Mutating a minibinder against a PhoH-like protein

The target is a PhoH-like protein from Rhodobacterales, possibly a single domain of it: MEPRTEAQKDYVRALYENELAFGIGPAGTGKTYLAVAVGVNMFLQGHVDKIILSRPAVEAGERLGFLPGDMKEKVDPYMQPLYDALNDFLPGKQLARMMEEKTVEIAPLAFMRGRTLSHAFVVLDEAQNATSMQMKMFLTRLGEGSRMVVTGDRSQVDLPRGVQSGLKDAERLLSSIDRISFNYFTARDVVRHPLVAKIIDAYDKDAEQGG

The starting binder has 65 residues: DYNRENFLRSAKDLAKSDEERLRIIRAGERVLEEAGGKNKMENFVYVLNYVEQYGIDALERLLDQ

Folding the sequences together gives this model.
């Protein structure tokens, strides 16, 4: 697996060169997938002792006339995509063993509280859905020998009305710090099946010719 | 178990006092018990996020309804 666009190549370089990096852009740009790939590579080379993948739980908001057990729709299998990404780079039996041994951990953001994440490659996915308090909590878990990657899409915020996105606050507060890399993707960086590209080209040519 | 260990650690970090920590832990137990022991991770995460956002007093009022 290799980066294809200049933005993706710069991002991968930034992931290796910086202790904290942000990958910000639309779905399909590889921001999370490339981070997982780098994390697996660093683990296999012995640069870190573990891999930790996390994402915020999508909040149900304040509308609670019922007990939390009734709110399954917002936490329903949000961890599977992270497992699937790891499974692309680690054989299933090896991955299962690593998860049992906790050298690979997939956990919700709330479970990072009170930890210092040392000698780990850490990815927070869907970071646009972290509140400012959650983002600060997460970023302050950075321990010795660790790398953190924060990935998100500013256009896909799914937080209660009036709750600020921690990703936006992090960009504002941290973008001037030299040792923190911010990496941006656009629709041009979306990886498409080659046939999809040809389909689009055919339709675009027809439109140019009037039809 | 993994979910309970993480819940207890997170509650300790979130709480402003030992009293608040114990109240959060008790609220988590109440929520899980009401859910019949199901969806443990989701329910513990919900409790932590609710307390972070609205406070333990608000969660306890909700549970007492």
């Amino acid at each position: 697996m290799e980066p294809r666009t200049e933005a993706q190549k710069d991002y991968v370089r930034a992931l290796y060169e910086n202790e904290l990096a942000f990958g910000i852009g639309p779905a399909g740009t590889g921001k999370t997938y490339l981070a997982v790939a780098v994390g697996v590579n660093m683990f296999l080379q012995g640069h870190v002792d573990k891999i930790i993948l996390s994402r915020p739980a999508v909040e149900a908001g304040e509308r609670l006339g019922f007990l939390p057990g009734d709110m399954k729709e917002k936490v329903d299998p949000y961890m599977q995509p992270l497992y699937d990404a790891l499974n692309d780079f680690l054989p299933g039996k090896q991955l299962a063993r690593m998860m049992e041994e906790k050298t690979v951990e997939i956990a919700p953001l709330a479970f990072m509280r009170g930890r210092t994440l040392s000698h780990a490659f850490v990815v927070l996915d869907e970071a646009q859905n972290a509140t400012s308090m959650q983002m600060k909590m997460f970023l302050t878990r950075l321990g010795e020998g660790s790398r953190m990657v924060v990935t998100g899409d500013r256009s896909q915020v799914d937080l209660p009305r009036g709750v600020q996105s921690g990703l936006k606050d992090a960009e504002r507060l941290l973008s001037s710090i030299d040792r923190i890399s911010f990496n941006y993707f656009t629709a041009r960086d979306v990886v498409r099946h080659p046939l999809v590209a040809k389909i689009i080209d055919a339709y675009d040519k027809d439109a140019e010719q009037g039809g | 178990d993994y979910n309970r260990e993480n819940f207890l650690r997170s509650a300790k970090d979130l709480a402003k006092s030992d009293e608040e920590r114990l109240r959060i832990i008790r609220a988590g137990e109440r929520v899980l018990e009401e859910a019949g022991g199901k969806n443990k991770m989701e329910n513990f995460v919900y409790v932590l996020n609710y307390v972070e956002q609205y406070g333990i007093d608000a969660l306890e009022r909700l549970l007492d309804q």

The site centres on target residues P108, A110 and F111, which form a nonpolar patch, and on the positively charged loop R113 to R115. The binder's first helix lies along F111 and this loop, while its third crosses the patch and reaches target P68, M71 and Q134. All structures and effects described here come from computation, not experiment. Each variant is compared with the parent sequence, the best design up to that point.

The first variant is R9E. Binder R9, in the first helix, hydrogen-bonds to the backbone of target F111 and R113 and lies against G114 and the like-charged R115. The mutation is expected to hurt badly, and no reliable binding arrangement emerges. Glutamate might attract R115, but it cannot donate hydrogen bonds to the backbone, which probably matters more.

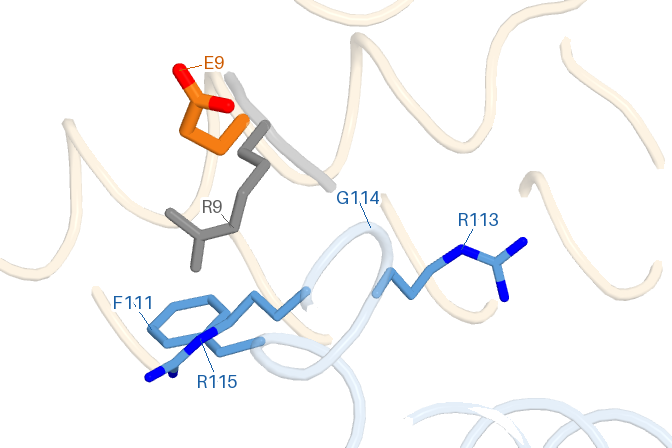
R9E beside target F111, R113, G114 and R115, with the old side chain gray, the new one orange and target residues blue. The close-ups each come from a single predicted structure, whose polar contacts are dashed; only those that persist from model to model count as bonds in the text.

E52N alters a third-helix glutamate that forms a salt bridge with target R113, touches M133 and hydrogen-bonds to Q134. The modelled interaction gets much weaker, leaving the binder's placement uncertain. A neutral amide cannot supply the charge that R113 seems to need.

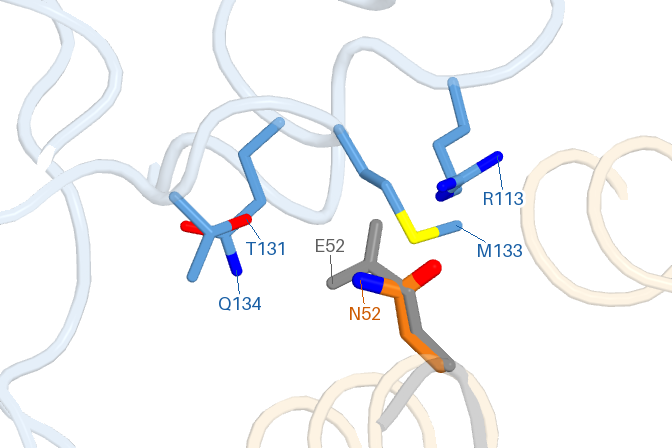
E52N, overlaid on the parent's arrangement, with target R113, M133 and Q134.

R9Y puts an aromatic ring in place of the arginine that bonds to the backbone of target F111 and R113. The modelled interface deteriorates sharply and has no dependable geometry. Like glutamate, tyrosine probably cannot reproduce arginine's flexible reach and hydrogen bonding.

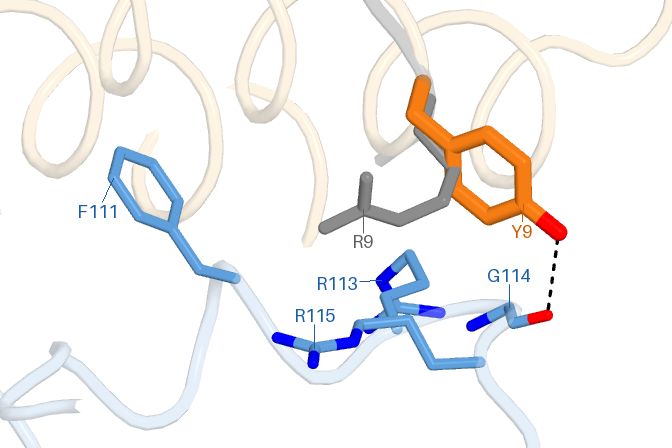
R9Y with target F111, R113, G114 and R115.

In the third helix, L48 rests on target A110 and F111. Changing it to tyrosine, L48Y, is expected to hurt greatly. The binder cannot be placed with confidence, perhaps because a larger ring with a polar tip fits this nonpolar spot poorly.

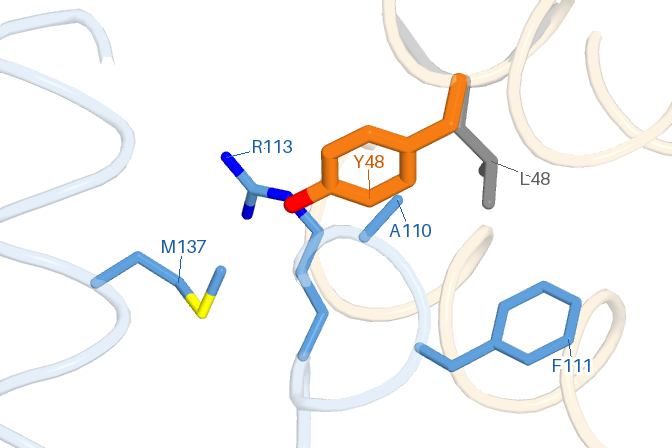
L48Y, overlaid on the parent's arrangement, with target A110, F111, R113 and M137.

Y2D/N6V changes the start of the first helix. Both original residues touch target F111, and Y2 also contacts K102 and hydrogen-bonds to E105. The modelled interaction becomes far weaker, with no settled arrangement. Aspartate may be repelled by target E105, but the two mutations cannot be judged separately.

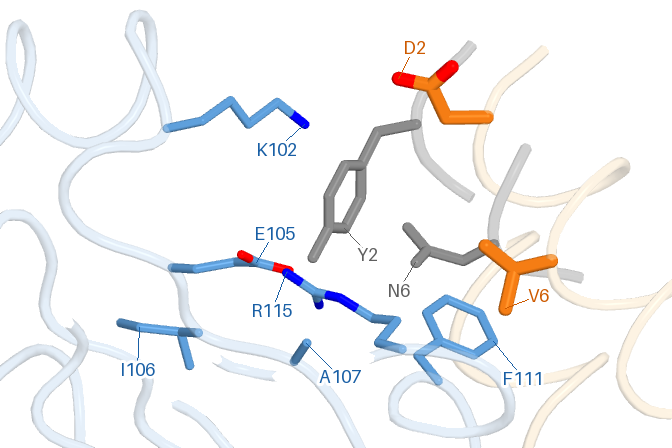
Y2D/N6V with target K102, E105, F111 and R115.

Y2H replaces only the tyrosine that meets target K102, E105 and F111. The modelled interaction stays about the same, so the parent sequence is kept. Histidine retains just the K102 contact, suggesting that tyrosine's other contacts are dispensable.

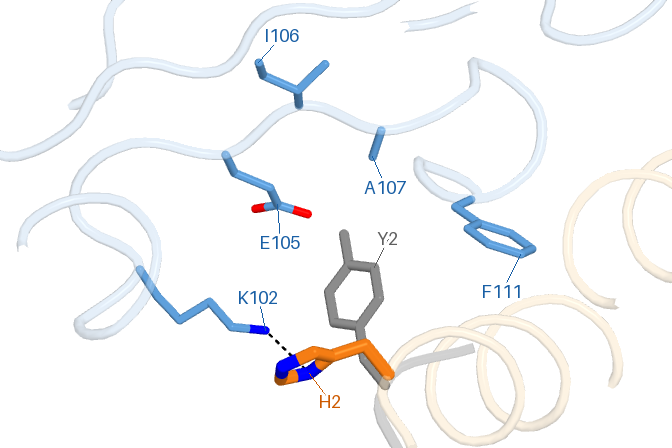
Y2H with target K102, E105 and F111.

L14E places an acid where a first-helix leucine leans on target R113. This is expected to hurt, and the binding geometry becomes uncertain. Leucine may be covering the nonpolar stem of the arginine, a job for which an opposite charge is no substitute.

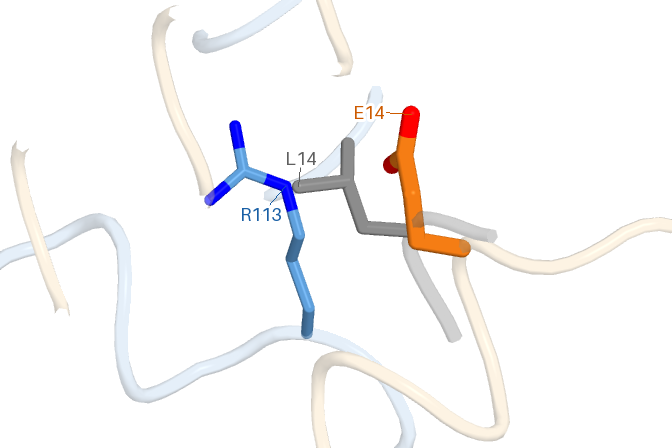
L14E beside target R113.

F44Y/E52D pairs two third-helix mutations. F44 has no consistent target contact, whereas E52 engages target R113, M133 and Q134. The modelled interface improves, and this variant becomes the parent sequence. D52 keeps only the R113 salt bridge, and Y44 still lacks a regular partner. Elsewhere, binder L62 meets target G65, while binder S10 loses its contact with R113. The result fits a need for negative charge at position 52, but the contacts do not explain the gain or show which mutation supplies it.

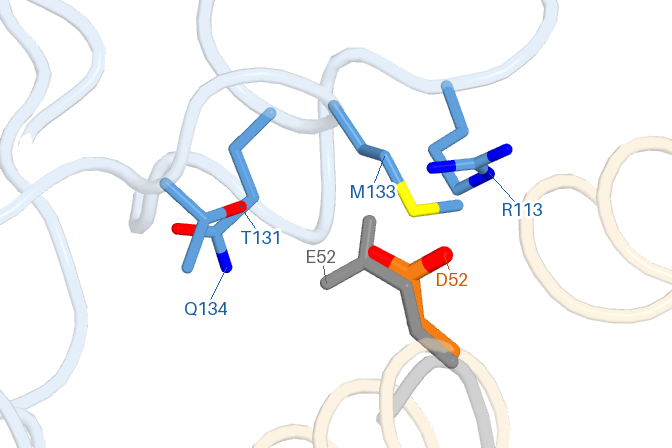
E52D with target R113, M133 and Q134.

M41H exchanges a third-helix methionine nestled against target Y78, P108 and F111. A much weaker modelled interaction follows, without a trustworthy placement. A rigid, polar ring probably suits these hydrophobic neighbours less than a flexible, nonpolar chain does.

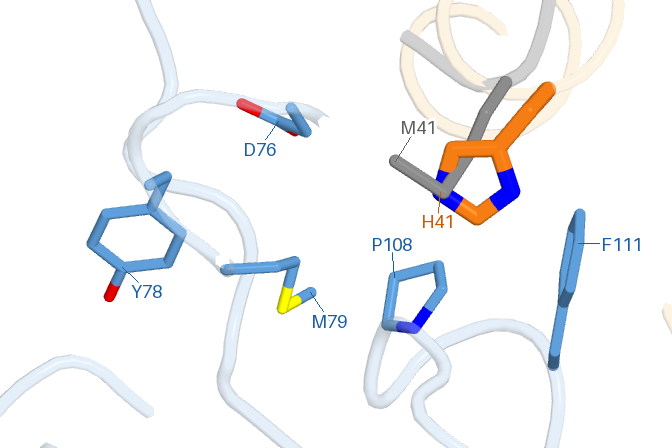
M41H with target Y78, P108 and F111.

N39G/N49V changes a loop residue that grazes target E73 and K74, along with third-helix N49, which hydrogen-bonds to target Q134. The modelled interface deteriorates severely. G39 has no lasting contact, and V49 only brushes A110 and Q134. The binder shifts, separating its Y2, V45 and Y46 from target F111, A110 and P68, respectively. The lost hydrogen bond may be responsible, though a looser loop could contribute.

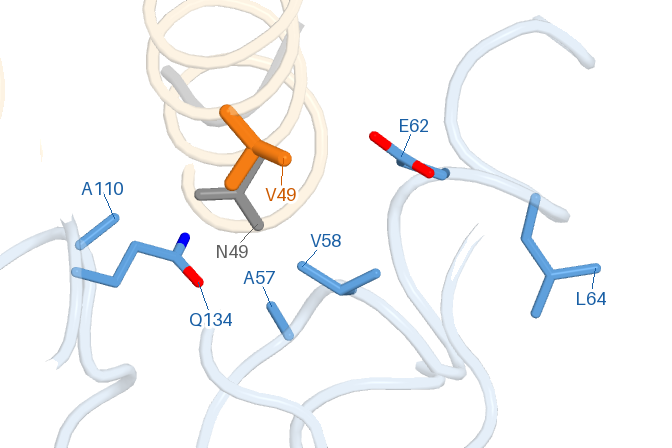
N49V with target A57, L64, A110 and Q134.

In N6A/V45D, both original residues touch target F111, and third-helix V45 also sits on P108 and A110. The pair is expected to hurt a great deal, and no clear binding mode remains. Burying a charge in the nonpolar patch is a likely cause, although N6A may share the blame.

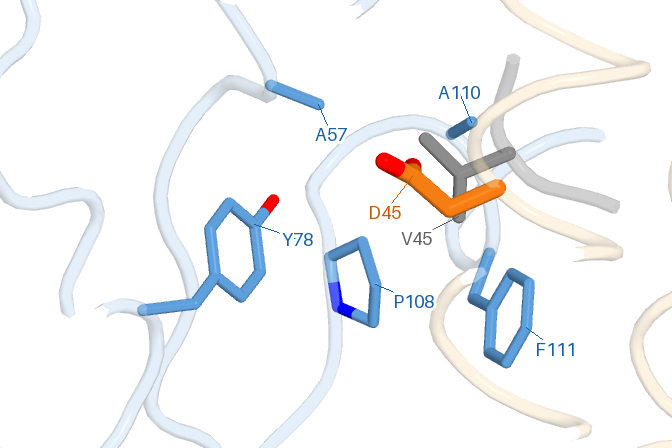
V45D with target P108, A110 and F111.

N49G/Y54L replaces the hydrogen-bond partner of target Q134 and a third-helix tyrosine with no persistent contact. The modelled interaction gets far weaker, and the binder's position is unresolved. Both variants lacking N49 fare poorly, which hints that its bond matters, but neither isolates it. Glycine may also destabilize the helix.

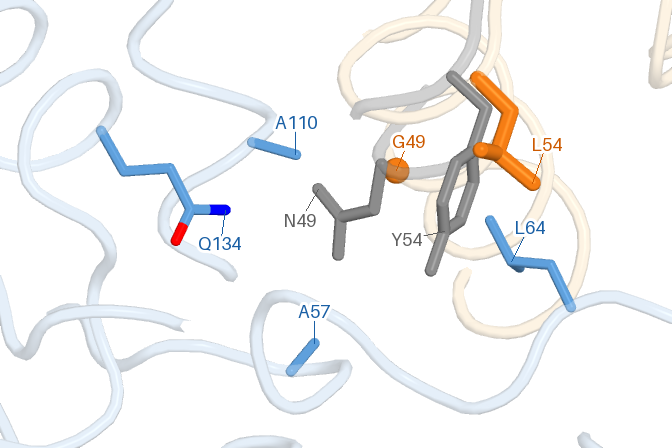
N49G/Y54L with target A57, L64, A110 and Q134.

E34R reverses the charge of a second-helix residue that just skims target L67. The modelled interaction gets stronger, and the mutation joins the parent sequence. R34 lies against target F66, and binder Y46 picks up target A60. Arginine's long chain and positive charge plausibly suit an aromatic neighbour better than glutamate does.

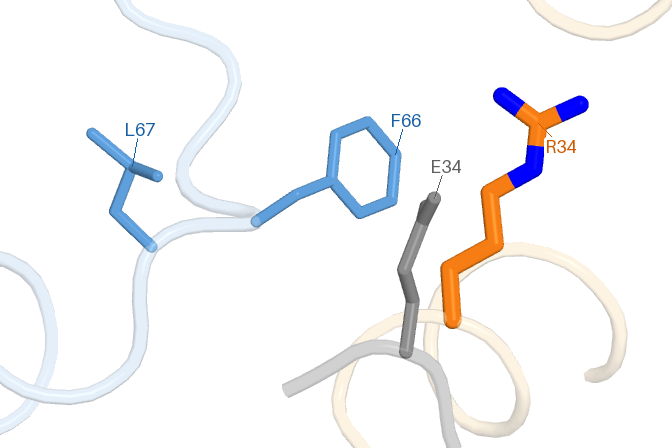
E34R with target F66 and L67.

S10Q lengthens a first-helix serine that, in the current parent, hydrogen-bonds to the backbone of target A110 and touches R113. The modelled interface deteriorates greatly, with no reliable fit. There is probably too little room for glutamine so close to the target backbone.

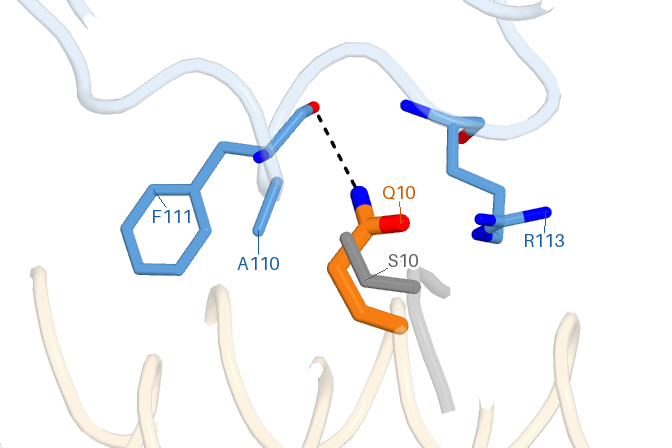
S10Q with target A110, F111 and R113.

S10A trims the same serine, removing the hydroxyl that bonds to target A110. The mutation is expected to help and is carried forward. A10 still touches R113. Binder R9 and Y44 gain contacts with target G114 and F111, respectively, while Y46 loses A60. Small size apparently matters more here than the hydrogen bond, and alanine also favors a helix.

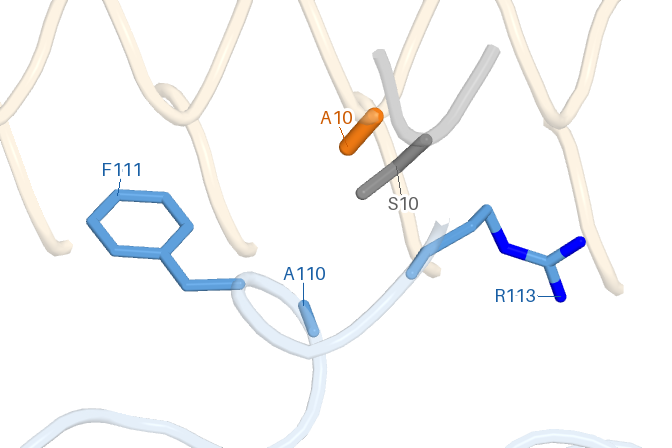
S10A with target A110, F111 and R113.

A10K/E42R introduces positive charges where A10 meets target R113 and third-helix E42 meets target V75. The modelled interaction is much weaker, and the complex has no well-defined arrangement. Lysine may crowd position 10, as glutamine seems to, and repel R113, but E42R could also contribute.

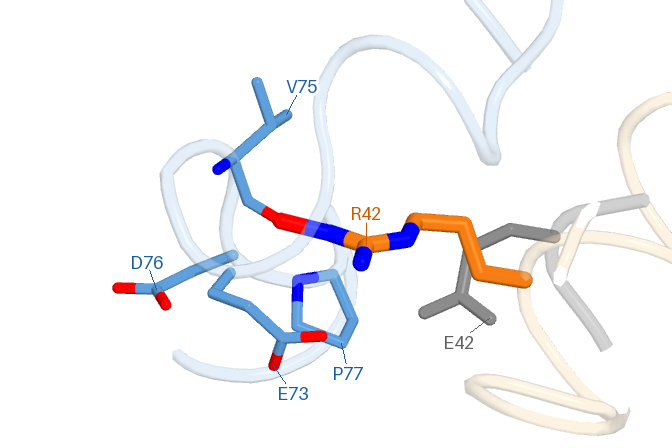
E42R with target E73, V75, D76 and P77.

The best design carries S10A/E34R/F44Y/E52D and has a confidently modelled interface, far improved over the start: DYNRENFLRAAKDLAKSDEERLRIIRAGERVLERAGGKNKMENYVYVLNYVDQYGIDALERLLDQ

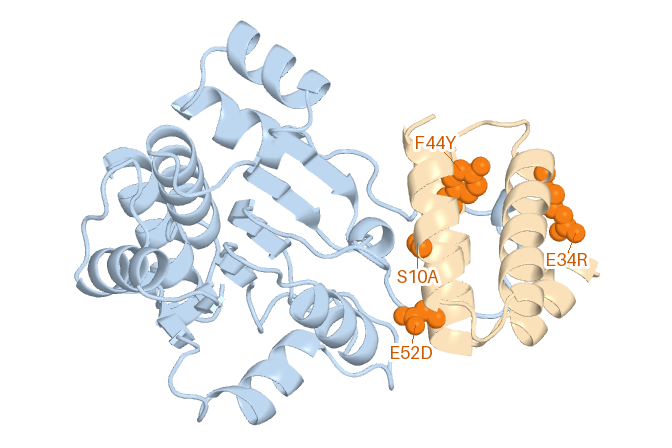
The whole final complex, with the target pale blue, the binder pale orange and side chains that differ from the start as orange spheres.

Against this target, the predictions favor a binder that covers the P108, A110 and F111 patch with nonpolar side chains such as M41, V45 and L48. Around target R113, they favor an acid at binder position 52, a small residue at 10 and leucine at 14, with arginine at 9 bonding to the nearby target backbone. Binder D13 also forms a salt bridge with R113, though no variant tests it, and N49 appears worth keeping for target Q134.

The edges look more permissive: binder position 2 accepts tyrosine or histidine, and arginine is preferred to glutamate at 34, although its contact with target F66 does not persist in the final model. The predictions argue against polar or charged groups on the nonpolar patch, bulk at position 10, a neutral residue at 52, and adding an acid at 9 or 14 merely because a target arginine is near.